User: Which surface of the Clostridium Veg protein does this 68-residue minibinder cover?

Target: MELNKTIATIKKDIQNHLGEKVTLKANGGRKKILVNDGVIESVHPSIFVVRLENDTQRTVTYSYSDVLTKTVLLYYPV

Starting binder: SDEEMAERILRRVFRLLGVESPSQRREIRKNAFQALREMEEHGVSPDEVERKLRTHLFLYAKEYLAQQ

Predicted complex (target, then binder):
């Protein structure tokens, strides 16, 4: 949540990484962090979908608001 | 129903942010139902839909109003 982030800027950033690898770190409840690697498979008006690398039959879905509130953190490989 | 849940969230958002314009209410409502449909179509669990929608709509509406 650095420097004037908005839903619009977060969406644009994620759109720019469509089809690229991402690491997701999300709060799994009870102070547990869930870490998943995947590929940003689709981008929609309010949500985006990531296909998991370790089980390509599975996807996870988050909203841009989840990123804004840091409910999920996104890390792109260098 | 999910529609009733969405309308309840909308009423709270309109009250909290002071949204009185019919056109602004219409746009925010449209976004609410689109977001709800997207969440349902892409596997967001029923347990999480209300929380995700509530957070989403409050933040979307704030951002939308700031651009008016």
């Amino acid at each position: 949540m650095e420097l004037n982030k908005t839903i619009a800027t977060i969406k644009k950033d994620i759109q720019n990484h469509l089809g690229e690898k991402v690491t997701l770190k999300a709060n799994g409840g009870r102070k547990k962090i869930l870490v998943n690697d995947g590929v940003i498979e689709s981008v929609h008006p309010s949500i985006f979908v990531v296909r998991l690398e370790n089980d390509t039959q599975r996807t996870v879905t988050y909203s841009y608001s989840d990123v804004l509130t840091k409910t999920v953190l996104l890390y792109y490989p260098v | 129903s999910d529609e009733e849940m969405a309308e309840r969230i909308l009423r709270r958002v309109f009250r909290l942010l002071g949204v009185e314009s019919p056109s602004q209410r219409r746009e925010i409502r449209k976004n609410a139902f689109q977001a709800l449909r997207e969440m349902e179509e892409h596997g967001v669990s029923p347990d999480e839909v209300e929380r995700k929608l509530r957070t989403h709509l409050f933040l979307y509406a704030k951002e939308y109003l700031a651009q008016q």

Advisor: It covers the target's H44–P45–S46 loop, the strand residues I47, V49 and T61, a helical stretch bearing S65, D66 and L68, and T6 to A8 near the N-terminus. The binder's second helix lies against the loop and strands, and its third helix meets the rest. All structures and changes in binding here are predictions, not measurements. Each variant mutates the binder and is compared with the reference, the best design so far.

User: What do E38I and H42Q do together?

Advisor: Predicted affinity falls sharply. In the reference, binder E38 rests against target P45 and I47 and hydrogen-bonds to the S46 backbone. Binder H42 lies against target H44, I47, V49 and T61, with a backbone hydrogen bond to T61. The variant cannot be placed reliably. Isoleucine has no side-chain hydrogen bonding and glutamine lacks the flat ring, so either could be responsible.

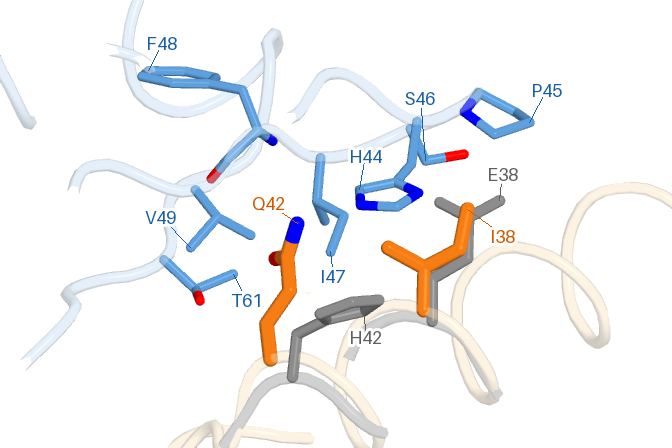
H42Q and E38I, overlaid on the earlier pose near target H44 to V49 and T61, with old side chains gray, new ones orange and target residues blue. The close-ups each come from a single predicted structure, whose polar contacts are dashed; the text goes by what most predictions agree on, which may be fewer bonds.

User: And Y60F?

Advisor: It is predicted to be harmful. Both rings only graze target I7, but binder H56 loses its packing against target S46. The missing hydroxyl may matter indirectly, perhaps by affecting how the helix sits.

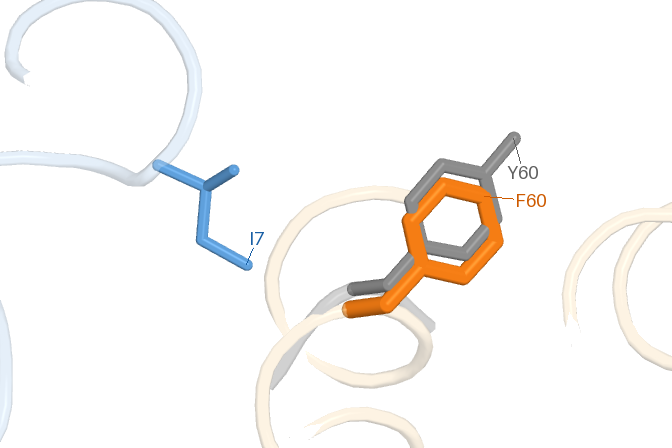
Y60F beside target I7.

User: How does L59V fare?

Advisor: The calculation strongly disfavors it. Binder L59 leans on target S65 and L68, whereas the valine variant has no dependable binding mode. Valine is shorter and branches next to the backbone, which may cost both reach and helix stability.

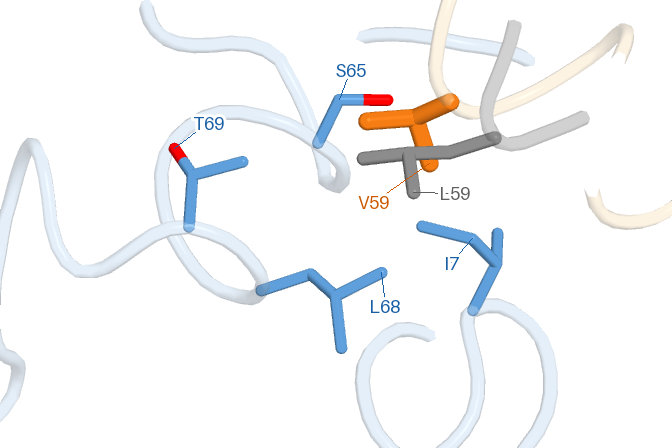
L59V near target I7, S65, L68 and T69.

User: What about R51K with L59K?

Advisor: The modelled interface deteriorates badly, and the binder's placement becomes uncertain. Binder R51 only brushes target D66 in the reference, while L59K puts a positive charge where leucine meets target L68. That makes L59K the likelier cause, though the pair does not isolate it.

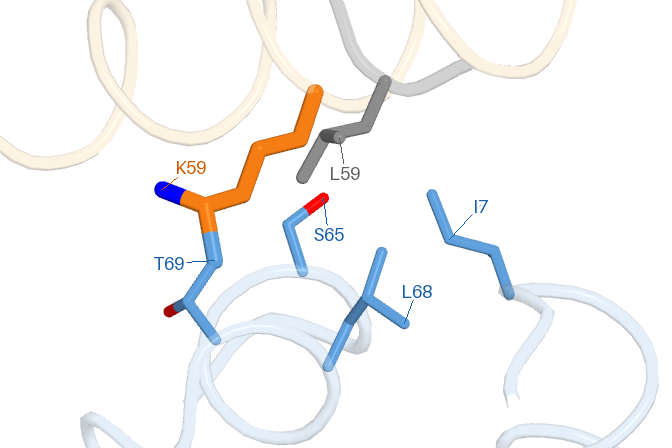
L59K near target I7, S65, L68 and T69.

User: Suppose L59Y is paired with E63R?

Advisor: That is predicted to be very harmful, with no trustworthy complex. Binder E63 normally sits against target T6 and I7, hydrogen-bonding to T6 and the backbone of I7 and A8. Backbone NH groups at the start of a helix suit a carboxylate, so arginine is probably a poor match. Tyrosine's bulk near target S65 and L68 could also contribute.

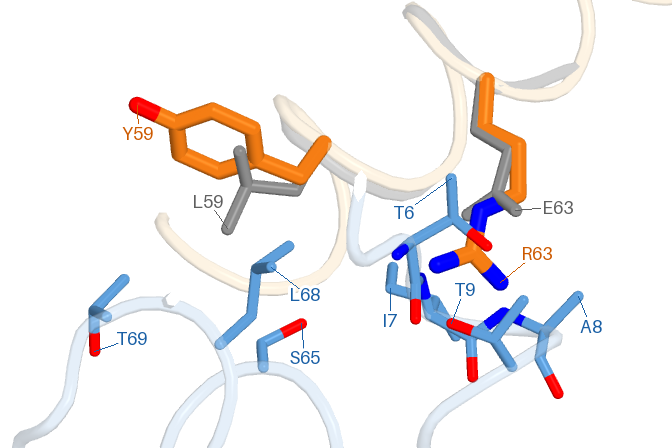
L59Y and E63R, overlaid on the earlier pose near target T6 to T9, S65, L68 and T69.

User: What happens with E38A and R51W?

Advisor: There is a steep fall in predicted affinity, and no clear docking. Alanine cannot reproduce the glutamate's hydrogen bond to the target S46 backbone, and tryptophan puts a large ring near target D66. Their effects cannot be separated.

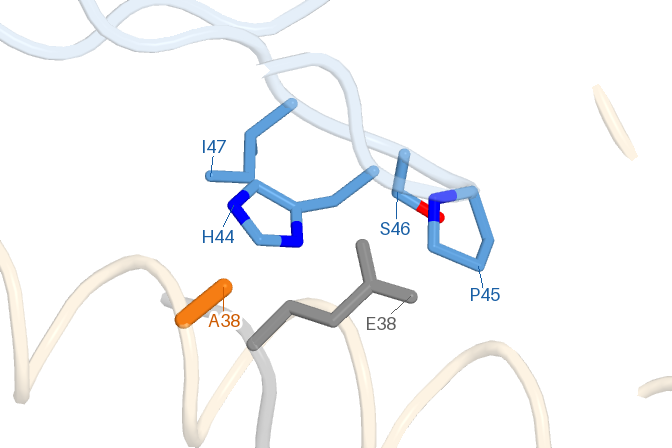
E38A beside target H44, P45, S46 and I47.

User: And V49K on the binder?

Advisor: It is heavily disfavored by the calculation. Neither side chain keeps in contact with the target. Binder E38 gains packing against target S46, while binder E63 loses its hydrogen bond to target T6. These shifts hardly explain so large an effect; lysine may disturb the binder's own fold.

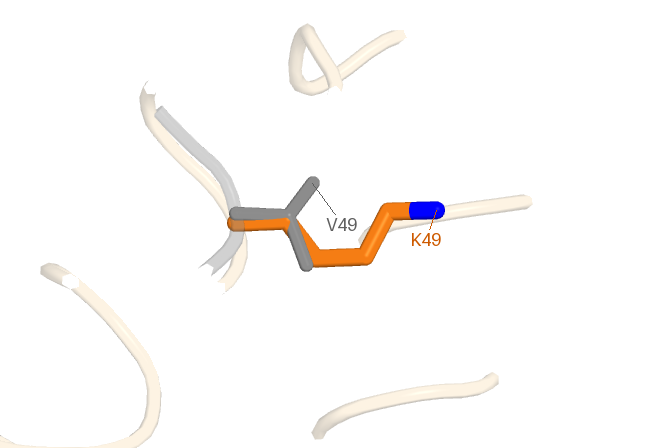
V49K, with no target residue close enough to be drawn.

User: How about A35Y with K52N?

Advisor: The modelled interface deteriorates greatly. Tyrosine reaches target S46 and S63, where alanine only skims S46, but asparagine gives up the lysine's salt bridge to target D66. Although binder E38 gains contact with S46, binder H42 loses its backbone bond to target T61, and binder H56 and L59 lose packing against S46 and S65 respectively. The added ring may be displacing its neighbors.

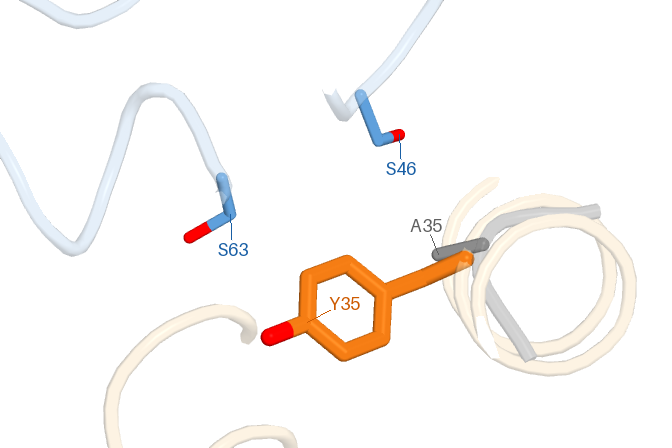
A35Y beside target S46 and S63.

User: What does E38D do?

Advisor: Predicted affinity drops a long way, and the binder has no settled position. Aspartate keeps the charge but is one methylene shorter. This suggests that the carboxylate needs glutamate's reach to meet the target S46 backbone while the chain lies against P45 and I47.

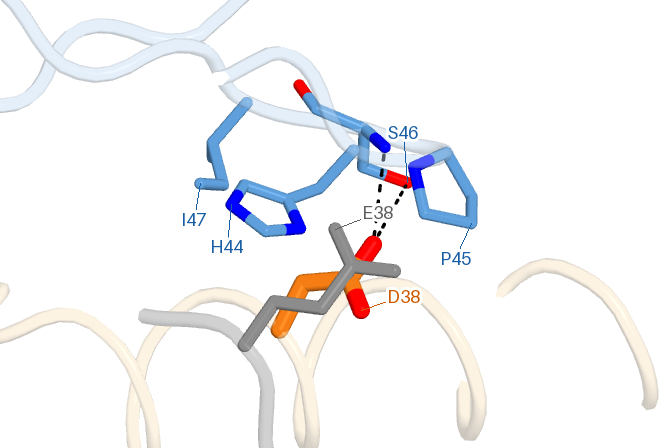
E38D beside target H44, P45, S46 and I47.

User: And L59E together with Y60F?

Advisor: The pair is predicted to be harmful. Glutamate keeps leucine's contacts with target S65 and L68 and adds T69, while phenylalanine still just grazes target I7. Hydrogen bonds from binder H56 to target S65 and from binder E63 to target T6 disappear. Y60F is disfavored alone too, so L59E is not clearly to blame.

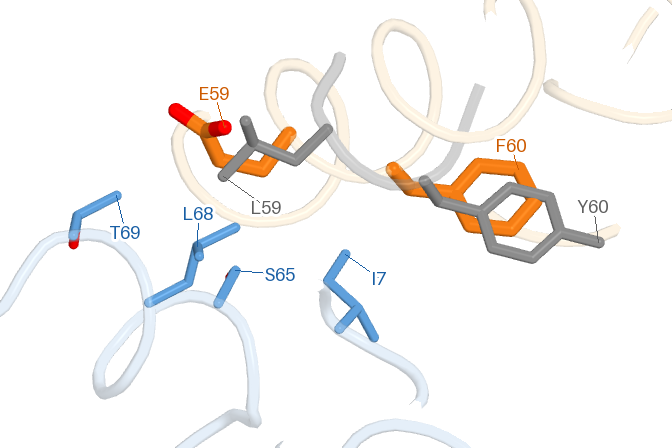
L59E and Y60F near target I7, S65, L68 and T69.

User: What comes of A35H and L59M?

Advisor: The calculation disfavors them by a wide margin. Histidine contacts and hydrogen-bonds to target S46, and methionine lies against target L68 and T69, leaving S65. Binder E38 gains a hydrogen bond to S46, while binder H56 shifts its packing from S46 to S65. As with A35Y, a larger residue may crowd H56, but neither variant isolates position 35.

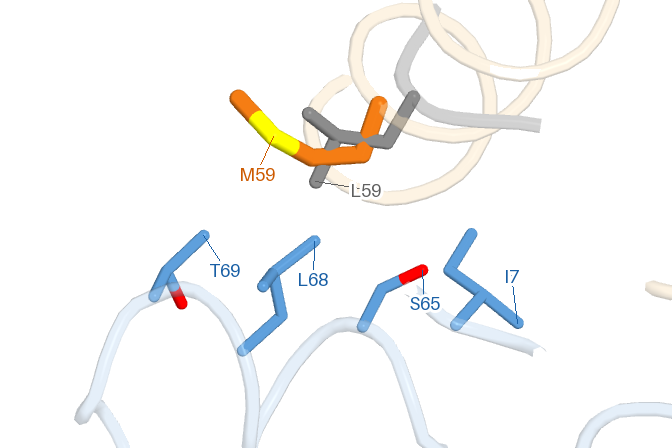
L59M near target I7, S65, L68 and T69.

User: What about E38V with E63H?

Advisor: They are predicted to be severely harmful, leaving no credible bound arrangement. Both glutamates hydrogen-bond to target backbone, E38 at S46 and E63 at I7 and A8. Valine cannot do so with its side chain, and histidine lacks the negative charge, so both sites may suffer.

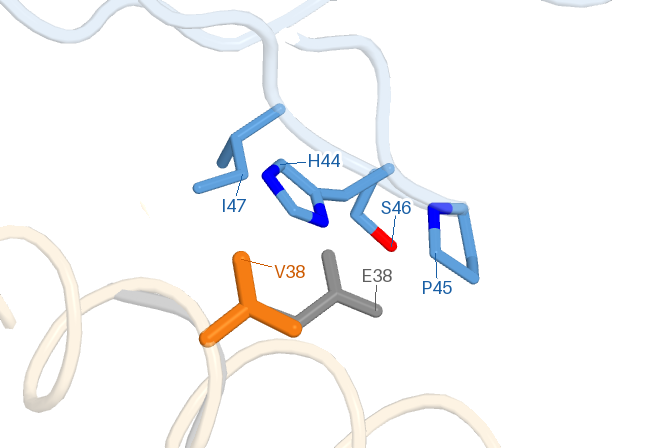
E38V, overlaid on the earlier pose beside target H44, P45, S46 and I47.

User: And E40R with L57T?

Advisor: Predicted affinity rises, and this variant becomes the reference. Neither position has lasting contact with the target before or after, and binder L59 even loses its packing against target S65. The contacts do not explain the gain, which might come from the binder's charge or internal packing.

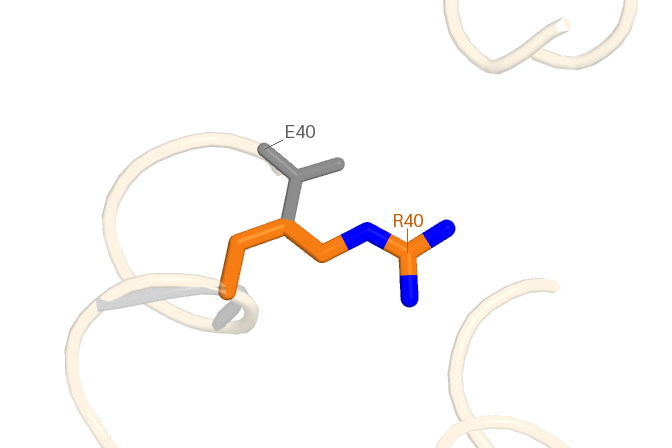
E40R, with no target residue close enough to be drawn.

User: How does E38F fare on that background?

Advisor: The modelled interface deteriorates drastically. In this reference, binder E38 nestles against target P45, S46 and I47 and hydrogen-bonds to the backbone of the latter two. Phenylalanine offers bulk without those bonds, which plausibly explains why no reliable complex emerges.

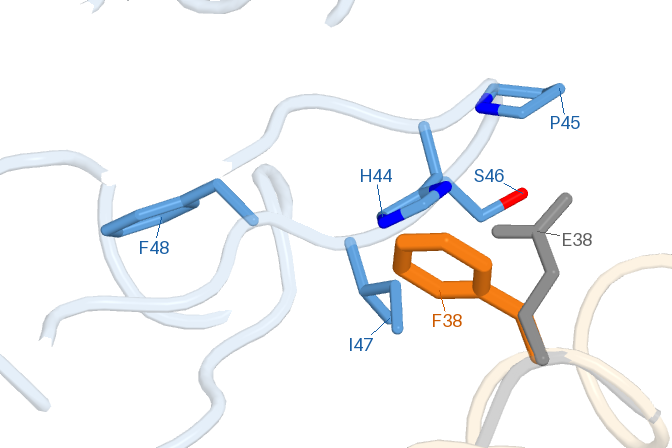
E38F, overlaid on the earlier pose beside target H44 to F48.

User: What does K52M do?

Advisor: It is predicted to be helpful and is carried forward. The salt bridge to target D66 gives way to methionine lying against target Y62 and S63. Binder M39 gains contact with target I47 and binder L59 regains target S65, though binder H56 loses its hydrogen bond to S65. Nonpolar packing seems worth more here than the charge pair. The earlier K52N removes the bridge without supplying such packing.

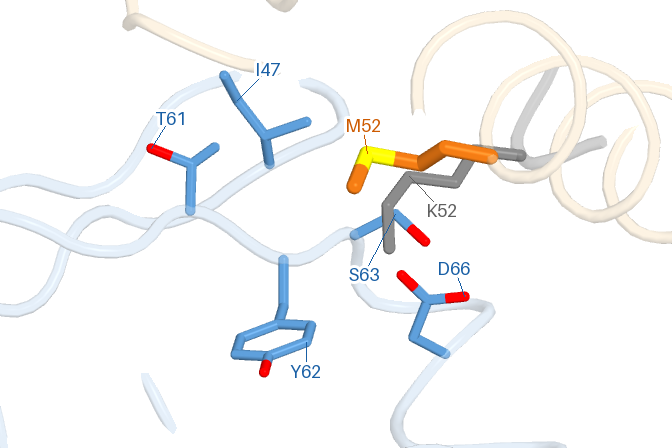
K52M among target I47, T61, Y62, S63 and D66.

User: And E38N?

Advisor: Predicted affinity falls steeply, with no well-defined complex. Asparagine can hydrogen-bond, but it is shorter than glutamate and neutral. It probably cannot replace the bond to the target S46 backbone or the fit against P45 to I47.

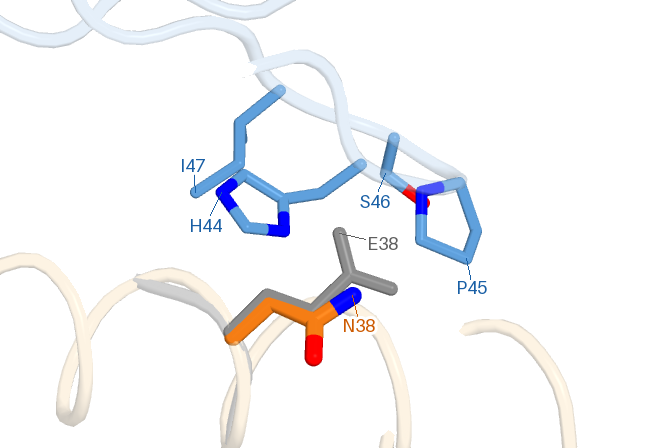
E38N beside target H44, P45, S46 and I47.

User: What about T55L with Y60S?

Advisor: The modelled interface improves, and both mutations join the reference. Threonine only skirts target S65, D66 and T69, whereas leucine settles against S65 and T69. Serine, like tyrosine, hardly meets target I7. Binder H56 gains packing against target I7 and S63 and a hydrogen bond to target S46. Leucine may fill a gap while serine frees room for H56, but neither can be credited alone.

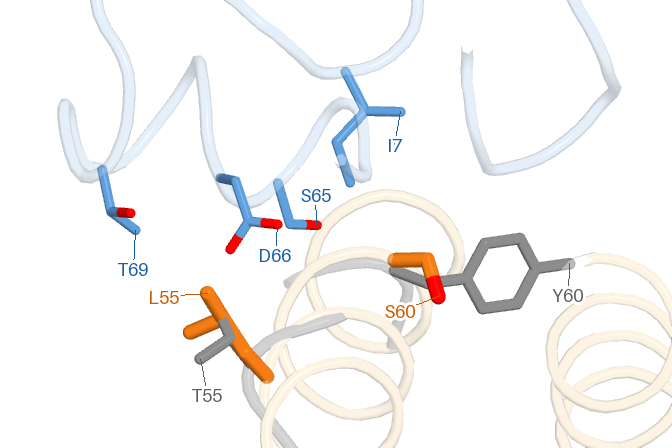
T55L and Y60S near target I7, S65, D66 and T69.

User: Which design is best overall?

Advisor: The one carrying E40R, K52M, T55L, L57T and Y60S. The calculation favors it greatly over the start and models its interface with confidence.

Final binder: SDEEMAERILRRVFRLLGVESPSQRREIRKNAFQALREMREHGVSPDEVERMLRLHTFLSAKEYLAQQ

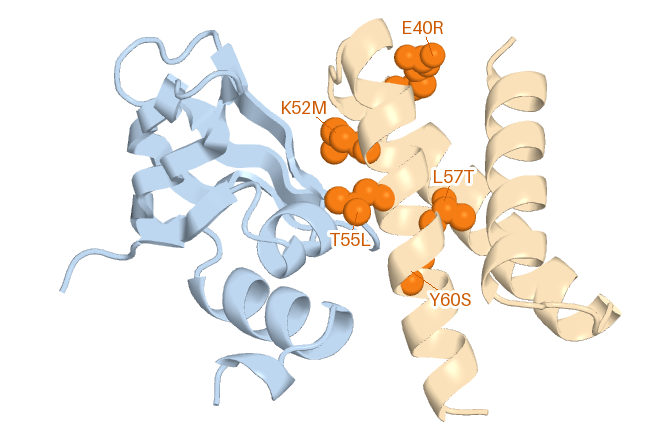
The final complex, with the target pale blue, the binder pale orange and side chains that differ from the start as orange spheres.

User: So what does this target want from a binder?

Advisor: The predictions favor glutamate at binder position 38, with the length and charge to engage the target backbone at S46 and I47. Every replacement is strongly disfavored, including aspartate, asparagine and phenylalanine on their own. The best design also keeps binder E63 against the target I7 and A8 backbone, and binder H42 against target H44, I47, V49 and T61, although these are only changed in pairs.

Along the third helix, the predictions favor methionine at 52 against target Y62 and S63 and, less certainly, leucine at 55 against S65 and T69. Binder H56 stays to hydrogen-bond with target S46 and S65, and binder L59 to cover S65. Target D66 still has a salt-bridge partner in binder R51.

The calculation argues against valine at binder position 59, lysine at 49, phenylalanine at 60 and, more tentatively, large rings at 35. Positions away from the target deserve care too, since they can move predicted affinity in either direction.